User: Which surface of the target does this minibinder cover? The target is a DNA ligase D 3'-phosphoesterase domain-containing protein from Planctomycetota.

Target: MNGNRFVVQEHTTPEGIHWDLMLERDGVLLTFRLEDEPAQSLGHTVRAVKIFDHPLRFLTYEGPVQKGTGNVRIADRGAYECRSQSEDLLALALDGIVLRGDFTLTRIEGDEWRFSAQNAHERG

Starting binder: MRRELRELAREFRRAFRRFRRQWRRHGRDRELLLNFINSFLPGEPDDPDRDALIDFLLDIVRQQ

Co-folded model of the target and the binder:
């Protein structure tokens, strides 16, 4: 399991809450900021933004960040397998507590991506 | 420990390589850079190593 772990970090700031899907890869965490709670991806497509890679410590860290102005909590965790990949697509098998099954990350344009379970639909 | 700093530097340089491209696409936004650097620092505001780590990481940025 150690080479291919993922987490979803719930990041609370004074401005609000967002969720970051983090995939262990090449010694860093490939990070996608989800525009909705991770569980929403089970039923419909969730918009995501690819942001900077994060350090591996976020696989287990919970607590203050940004000099205490924010806080992170692990909302999901597990192993993942990348079934296929290209510049515009990651086909993932996630084995988390919330996110379990086959998912895709698909790039639409620039850093704009979409994240969903394989059977999800673009409706609530 | 010195081993921890070497591991931090390696991890930071690896992540910064990809970040630099993203940073340029966003007009080298200073807030984006600060958020990136902060992700490698202790979260506690009064951690005694924080200032030394900031200087250490900024030196790496200047070398790149």
């Amino acid at each position: 399991m150690n080479g291919n772990r993922f987490v979803v970090q719930e990041h609370t700031t004074p401005e609000g809450i967002h969720w970051d899907l983090m995939l262990e890869r090449d010694g860093v965490l490939l990070t996608f900021r989800l525009e909705d709670e991770p569980a929403q991806s089970l039923g419909h497509t969730v918009r995501a933004v690819k942001i900077f890679d994060h350090p591996l410590r976020f696989l287990t860290y919970e607590g203050p960040v940004q000099k205490g102005t924010g806080n992170v909590r692990i909302a999901d965790r597990g192993a993942y397998e990348c079934r296929s990949q290209s510049e515009d697509l990651l086909a993932l098998a996630l084995d988390g507590i919330v996110l379990r099954g086959d998912f895709t990350l698909t790039r639409i344009e620039g850093d704009e991506w979409r994240f969903s379970a394989q059977n999800a639909h673009e409706r609530g | 420990m010195r081993r921890e700093l070497r591991e931090l530097a390696r991890e930071f340089r690896r992540a910064f390589r990809r970040f630099r491209r993203q940073w340029r696409r966003h007009g080298r936004d200073r807030e984006l850079l600060l958020n990136f650097i902060n992700s490698f620092l202790p979260g506690e505001p009064d951690d005694p190593d924080r200032d030394a780590l900031i200087d250490f990481l900024l030196d790496i940025v200047r070398q790149q």

Reply: It covers mainly the target's loops and short helix from F52 to G68, reaching out to V28 and D111. All structures and binding outcomes here are computed, not measured. Each step is compared with the incumbent, the best design so far.

User: Can I order F36->E in the binder without worrying about losing binding?

Reply: No, predicted binding drops sharply. F36, in helix 2, rests against target F52, and with glutamate there is no reliable pose. A charge probably suits that aromatic surface poorly.

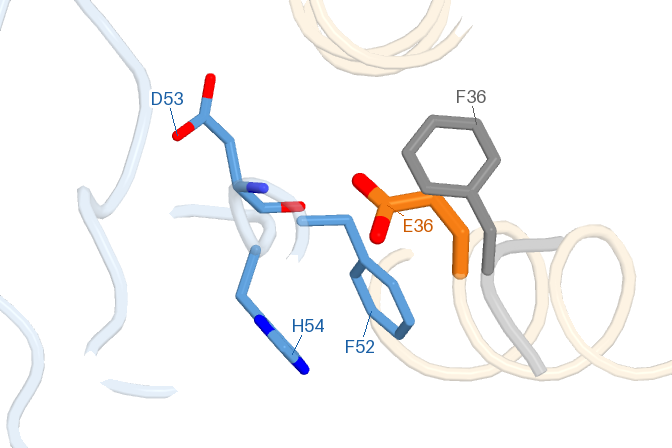
F36->E overlaid on the incumbent's pose near target F52, D53 and H54, with the old side chain gray, the new orange and the target's residues blue. Here and below, any dashes link polar atoms that lie close in one sampled model; the text goes by what most predictions agree on, which may be fewer bonds.

User: With L32->K + R50->D, does the binder become less sticky?

Reply: Yes, far less sticky in the model, with no dependable placement. L32 in helix 2 touches target F52, while R50 in helix 3 lies against target K67. Aspartate might complement K67, but lysine puts a charge beside F52. Their effects cannot be separated.

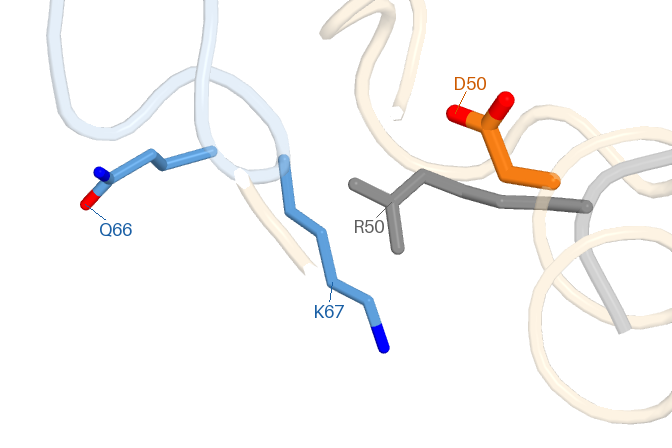
R50->D with target Q66 and K67.

User: Does F36->T strengthen or weaken the complex?

Reply: It is predicted to weaken it greatly, leaving the pose uncertain. Threonine is uncharged, but likely too small to replace the ring against target F52.

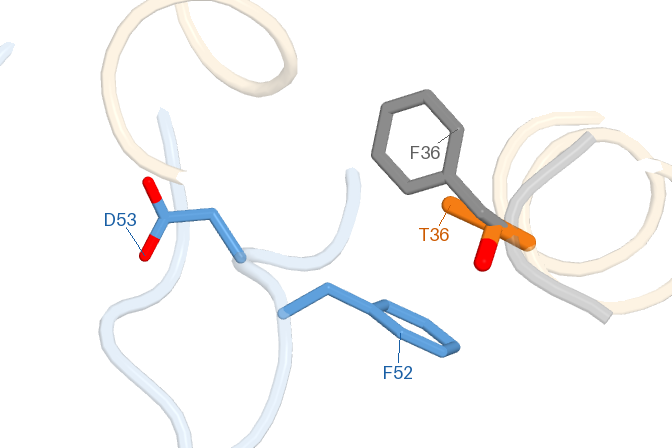
F36->T overlaid on the incumbent's pose near target F52 and D53.

User: Can L41->I + P45->N be regarded as beneficial?

Reply: No, the prediction is plainly detrimental. In the binder's loop, L41 makes a backbone hydrogen bond to target R57, and P45 sits against target K67 and G68. The variant has no trustworthy pose. Branching near the backbone or losing proline's rigidity could unsettle the loop.

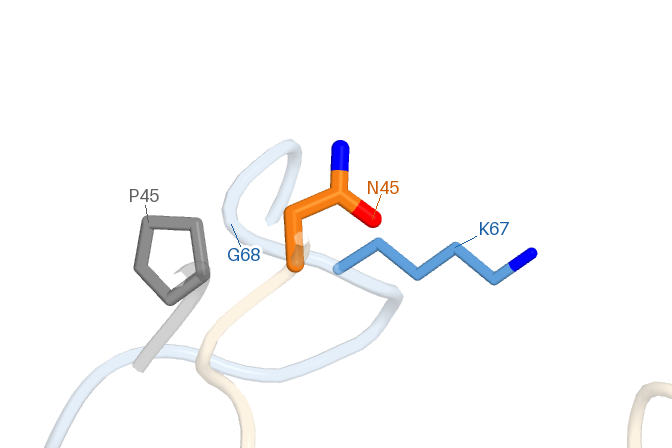
P45->N with target K67 and G68.

User: Can I order G43->Y + R50->Y without losing binding?

Reply: Yes, predicted binding holds about steady. Loop residue 43 trades its backbone hydrogen bond with target G68 for packing on target P64 and V65. Y50 removes a like charge near target K67 but only grazes it, and binder R14 leaves target V28. Gains and losses may cancel, and the incumbent stays.

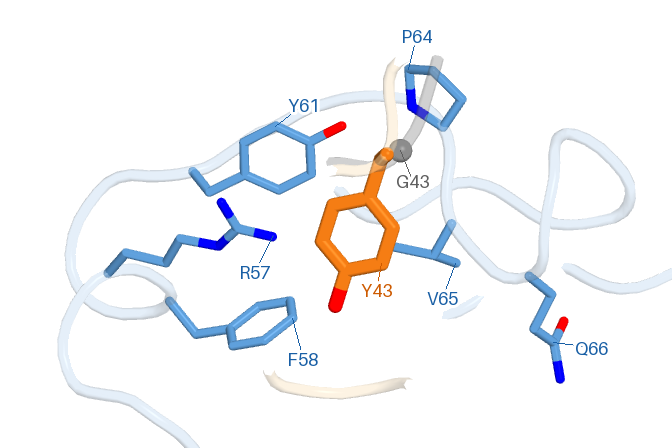
G43->Y with target R57, F58, Y61, P64, V65 and Q66.

User: Is the binder less sticky with P45->N + R50->K?

Reply: Yes, much less by prediction, and its placement is unresolved. Lysine keeps the positive charge beside target K67, while asparagine again replaces the proline against target K67 and G68. The shared P45->N is a suspect, though it is not isolated.

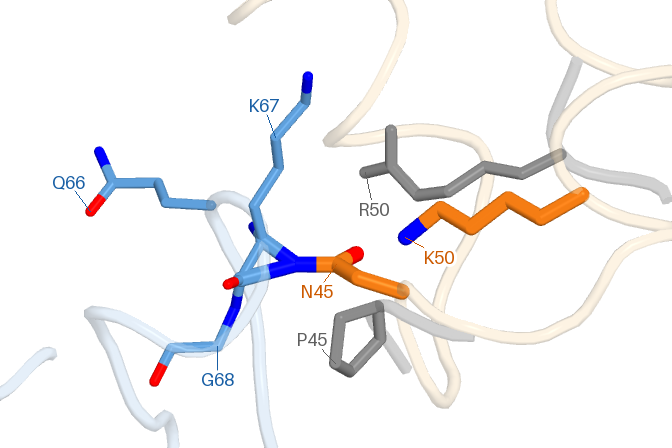
P45->N + R50->K with target Q66, K67 and G68.

User: Does E11->A + P45->N strengthen or weaken the complex?

Reply: It weakens the modelled complex severely, and no convincing pose emerges. E11, in helix 1, touches target P55 and hydrogen-bonds to the backbone of target L56. Alanine cannot make that bond, but with P45->N present again, E11's importance remains open.

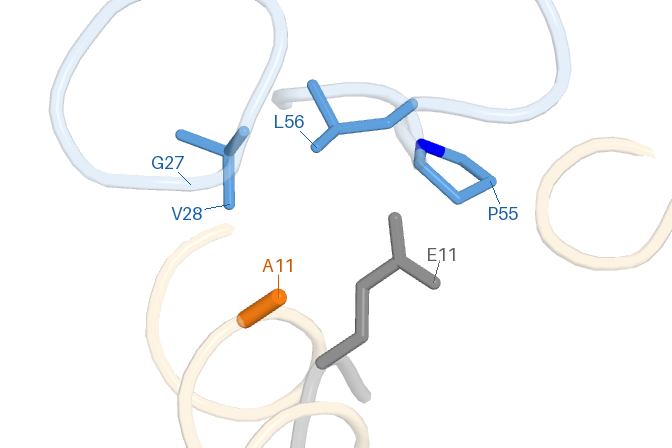
E11->A with target G27, V28, P55 and L56.

User: Is R18->Y + S39->W beneficial?

Reply: No, it is predicted to be very detrimental, with no settled pose. Tyrosine cannot keep R18's salt bridge from helix 1 to target D53. S39, in helix 2, brushes target F52, H54, P55, R57 and F58, where tryptophan may not fit. Either could be responsible.

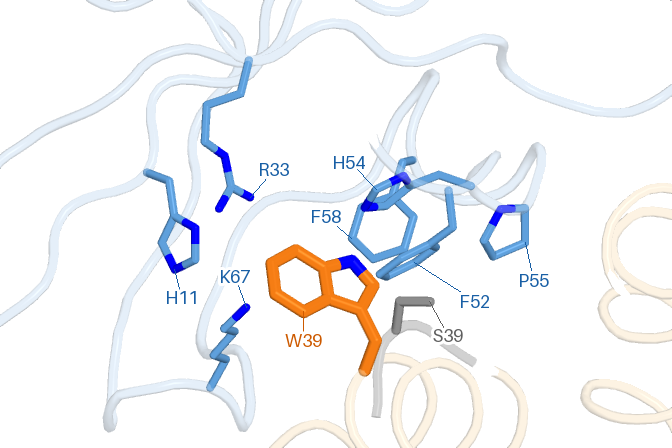
S39->W with target H11, R33, F52, H54, P55, F58 and K67.

User: Can I order A15->P without worrying about binding?

Reply: No, expect a steep drop. A15 lightly touches target V28 and D53, and the variant cannot be placed reliably. Proline lacks a backbone NH and probably distorts helix 1.

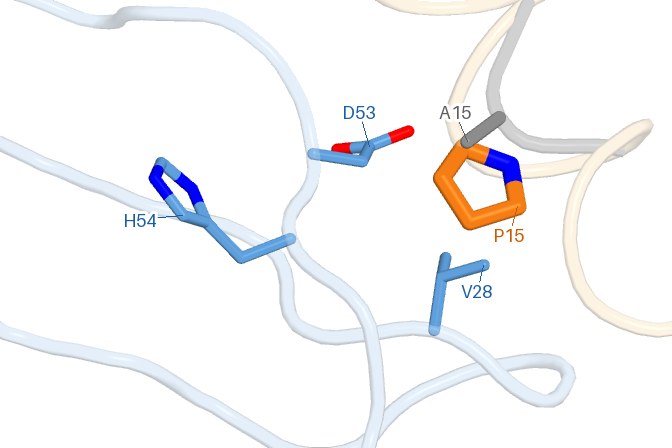
A15->P overlaid on the incumbent's pose near target V28, D53 and H54.

User: Does F36->Q make the binder less sticky?

Reply: Yes, far less in the prediction, again without a credible pose. Glutamine is neutral and longer than threonine, yet fares badly too. All three replacements suggest that target F52 needs a large nonpolar partner here.

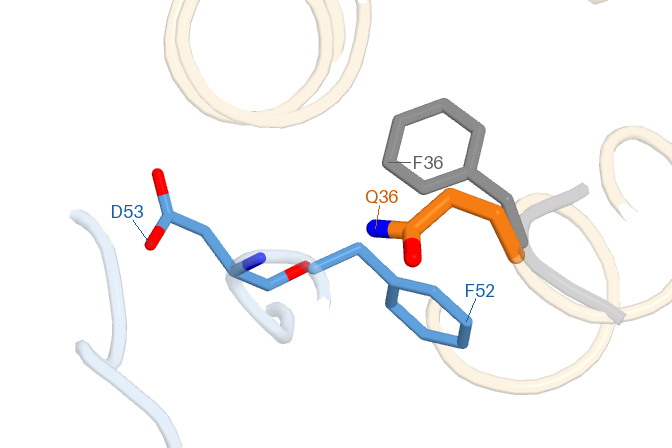
F36->Q overlaid on the incumbent's pose near target F52 and D53.

User: Does F40->Q strengthen or weaken the complex?

Reply: It weakens it markedly in the model, and the pose becomes doubtful. F40, in helix 2, lies against target P55. Aromatic rings pack well on proline, and a polar amide is probably a poor substitute.

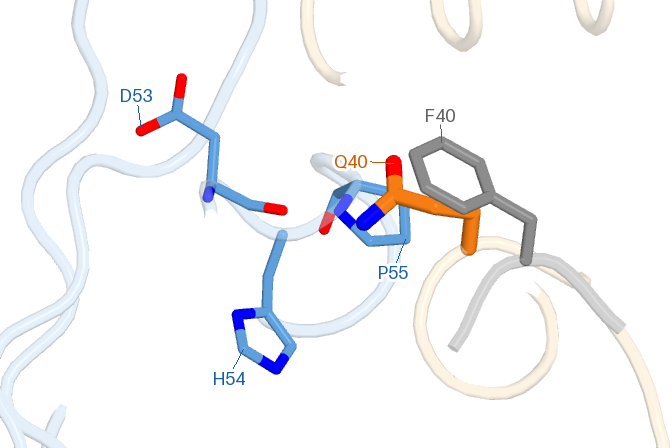
F40->Q overlaid on the incumbent's pose near target D53, H54 and P55.

User: Can R14->S + H26->I be considered beneficial?

Reply: No, the computed effect is strongly detrimental, with no firm placement. Both lie in helix 1. R14 hydrogen-bonds to the backbone of target D26 and contacts target V28, while H26 skims target D111. Serine may be too short to do R14's job, but neither swap is tested alone.

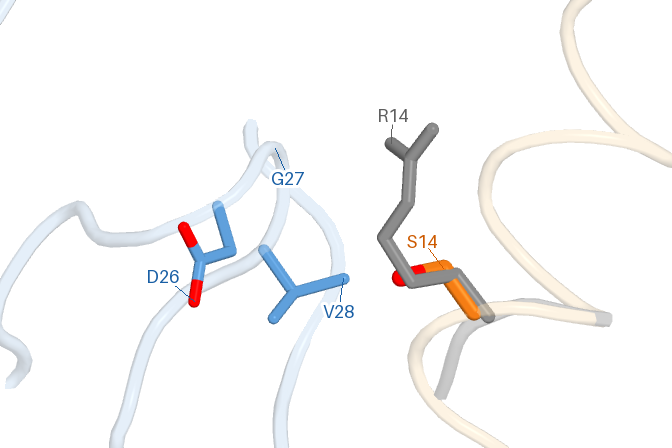
R14->S overlaid on the incumbent's pose near target D26, G27 and V28.

User: Can I order A15->M without losing binding?

Reply: Yes, predicted binding improves greatly. Where alanine only brushes the target, methionine nestles against target V28, D53, H54 and P55. Its flexible, nonpolar side chain seems to fill spare room while preserving helix 1. Binder D51 also gains a salt bridge to target K67. The gain comes despite binder E11 losing target P55 and L56, and binder R14 losing target V28. This becomes the incumbent.

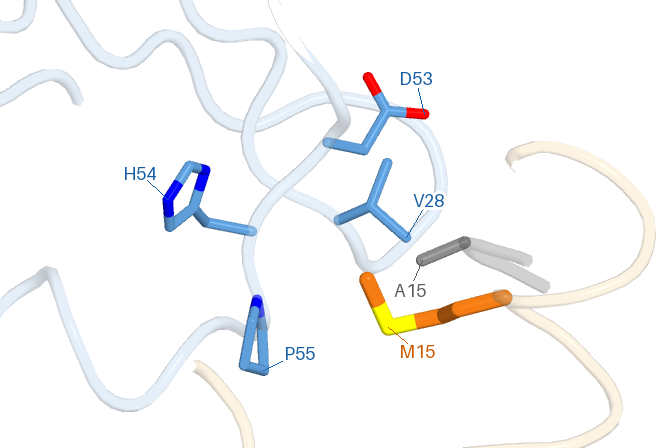
A15->M with target V28, D53, H54 and P55.

User: With R50->Q + I54->Q added, is the binder less sticky?

Reply: No, it is predicted to be plainly stickier. In helix 3, Q50 keeps arginine's contact with target K67, and Q54 just reaches that lysine, whereas I54 has no steady target contact. Neutral amides plausibly make better neighbors for its positive charge. The binder's loop also gains backbone hydrogen bonds, from P42 to target Y61 and from G43 to target K67. Both swaps join the incumbent and share the credit.

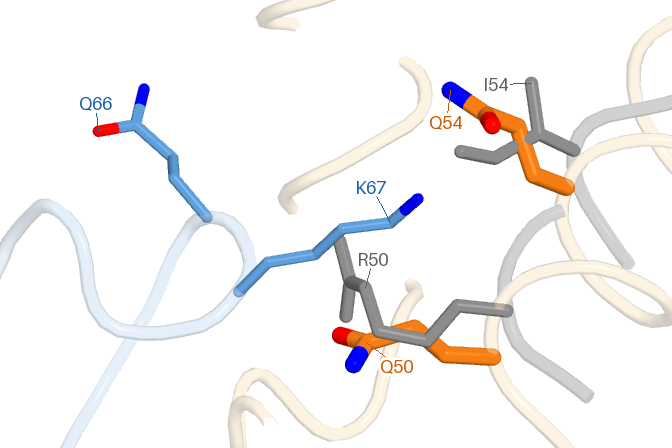
R50->Q + I54->Q with target Q66 and K67.

User: Does N35->Q + P45->A strengthen or weaken the complex?

Reply: It clearly strengthens the modelled complex. N35, in helix 2, touches target F52 and hydrogen-bonds to target Q66. The longer Q35 lies against both and makes a backbone hydrogen bond to Q66. A45 only grazes target K67 and G68, giving up proline's packing on them and on target P64, and binder Q50 leaves K67.

Glutamine's reach may help, but the contacts do not fully explain the gain. Proline is evidently dispensable here, so the earlier losses may reflect asparagine itself or the accompanying swaps. The pair is carried forward.

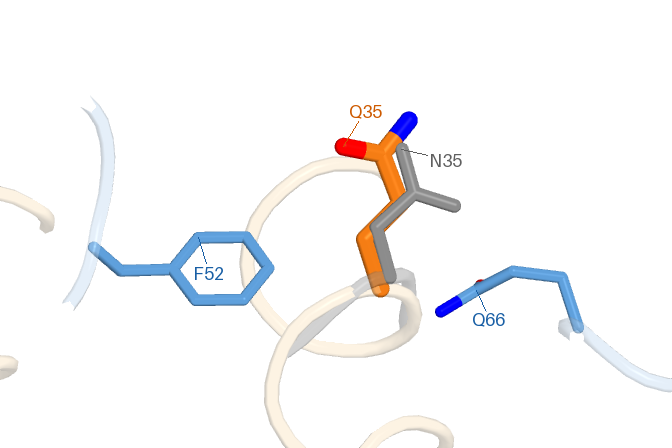
N35->Q with target F52 and Q66.

User: Can M15->E + L41->K be regarded as beneficial?

Reply: No, it is predicted to be highly detrimental, with no reliable pose. Glutamate replaces methionine's packing on target V28, D53, H54 and P55 with a negative charge near D53. Lysine adds a positive charge where the loop backbone bonds to target R57. Either could repel, and the incumbent stays.

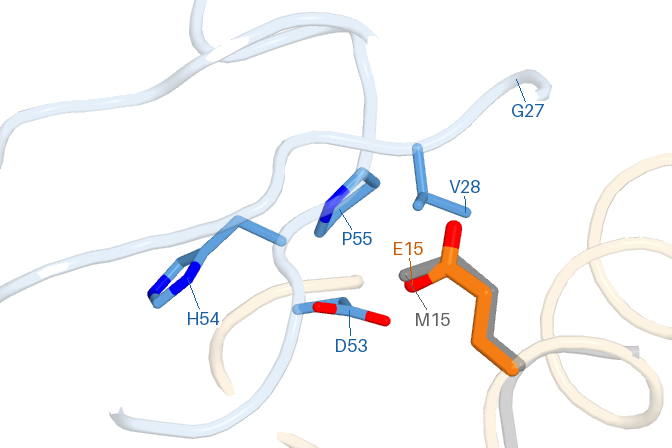
M15->E overlaid on the incumbent's pose near target G27, V28, D53, H54 and P55.

User: Which design is best overall, and what does this target want?

Reply: The best carries A15->M + N35->Q + P45->A + R50->Q + I54->Q. Its interface is confidently modelled, and its predicted binding far exceeds the start's.

Final binder: MRRELRELAREFRRMFRRFRRQWRRHGRDRELLLQFINSFLPGEADDPDQDALQDFLLDIVRQQ

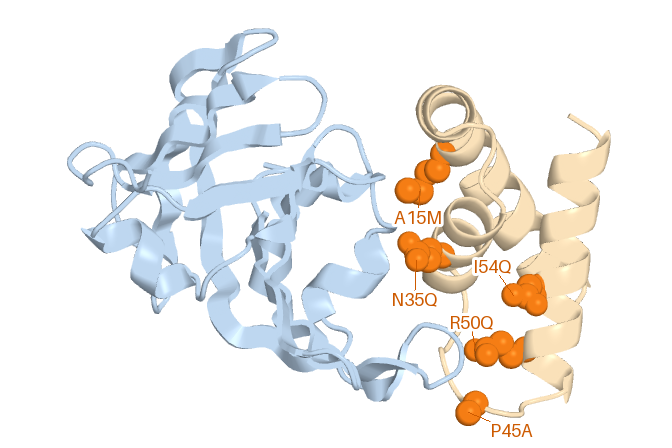
The whole final complex, with the target pale blue, the binder pale orange and the side chains that differ from the start as orange spheres.

The predictions favor a nonpolar center. Binder F19, L32 and F36 surround target F52, F40 covers target P55, and M15 fills the space by target V28 and D53 to P55. Single swaps support positions 15, 36 and 40 most directly.

Around that center, they favor complementary polar groups. Binder R18, R25 and D51 pair with target D53, D111 and K67, respectively. Binder glutamines at 22, 35 and 54 bond to the target's F52 backbone, Q66 and K67, with a neutral residue at binder position 50. The backbone of binder residues 39 and 41 to 43 bonds to target R57, Y61, K67 and G68.

The predictions argue against polar replacements at binder positions 36 and 40, and against proline at 15. On weaker evidence from paired swaps, they also disfavor charges at 15, 32 and 41, tryptophan at 39, asparagine at 45, and giving up R14 or R18.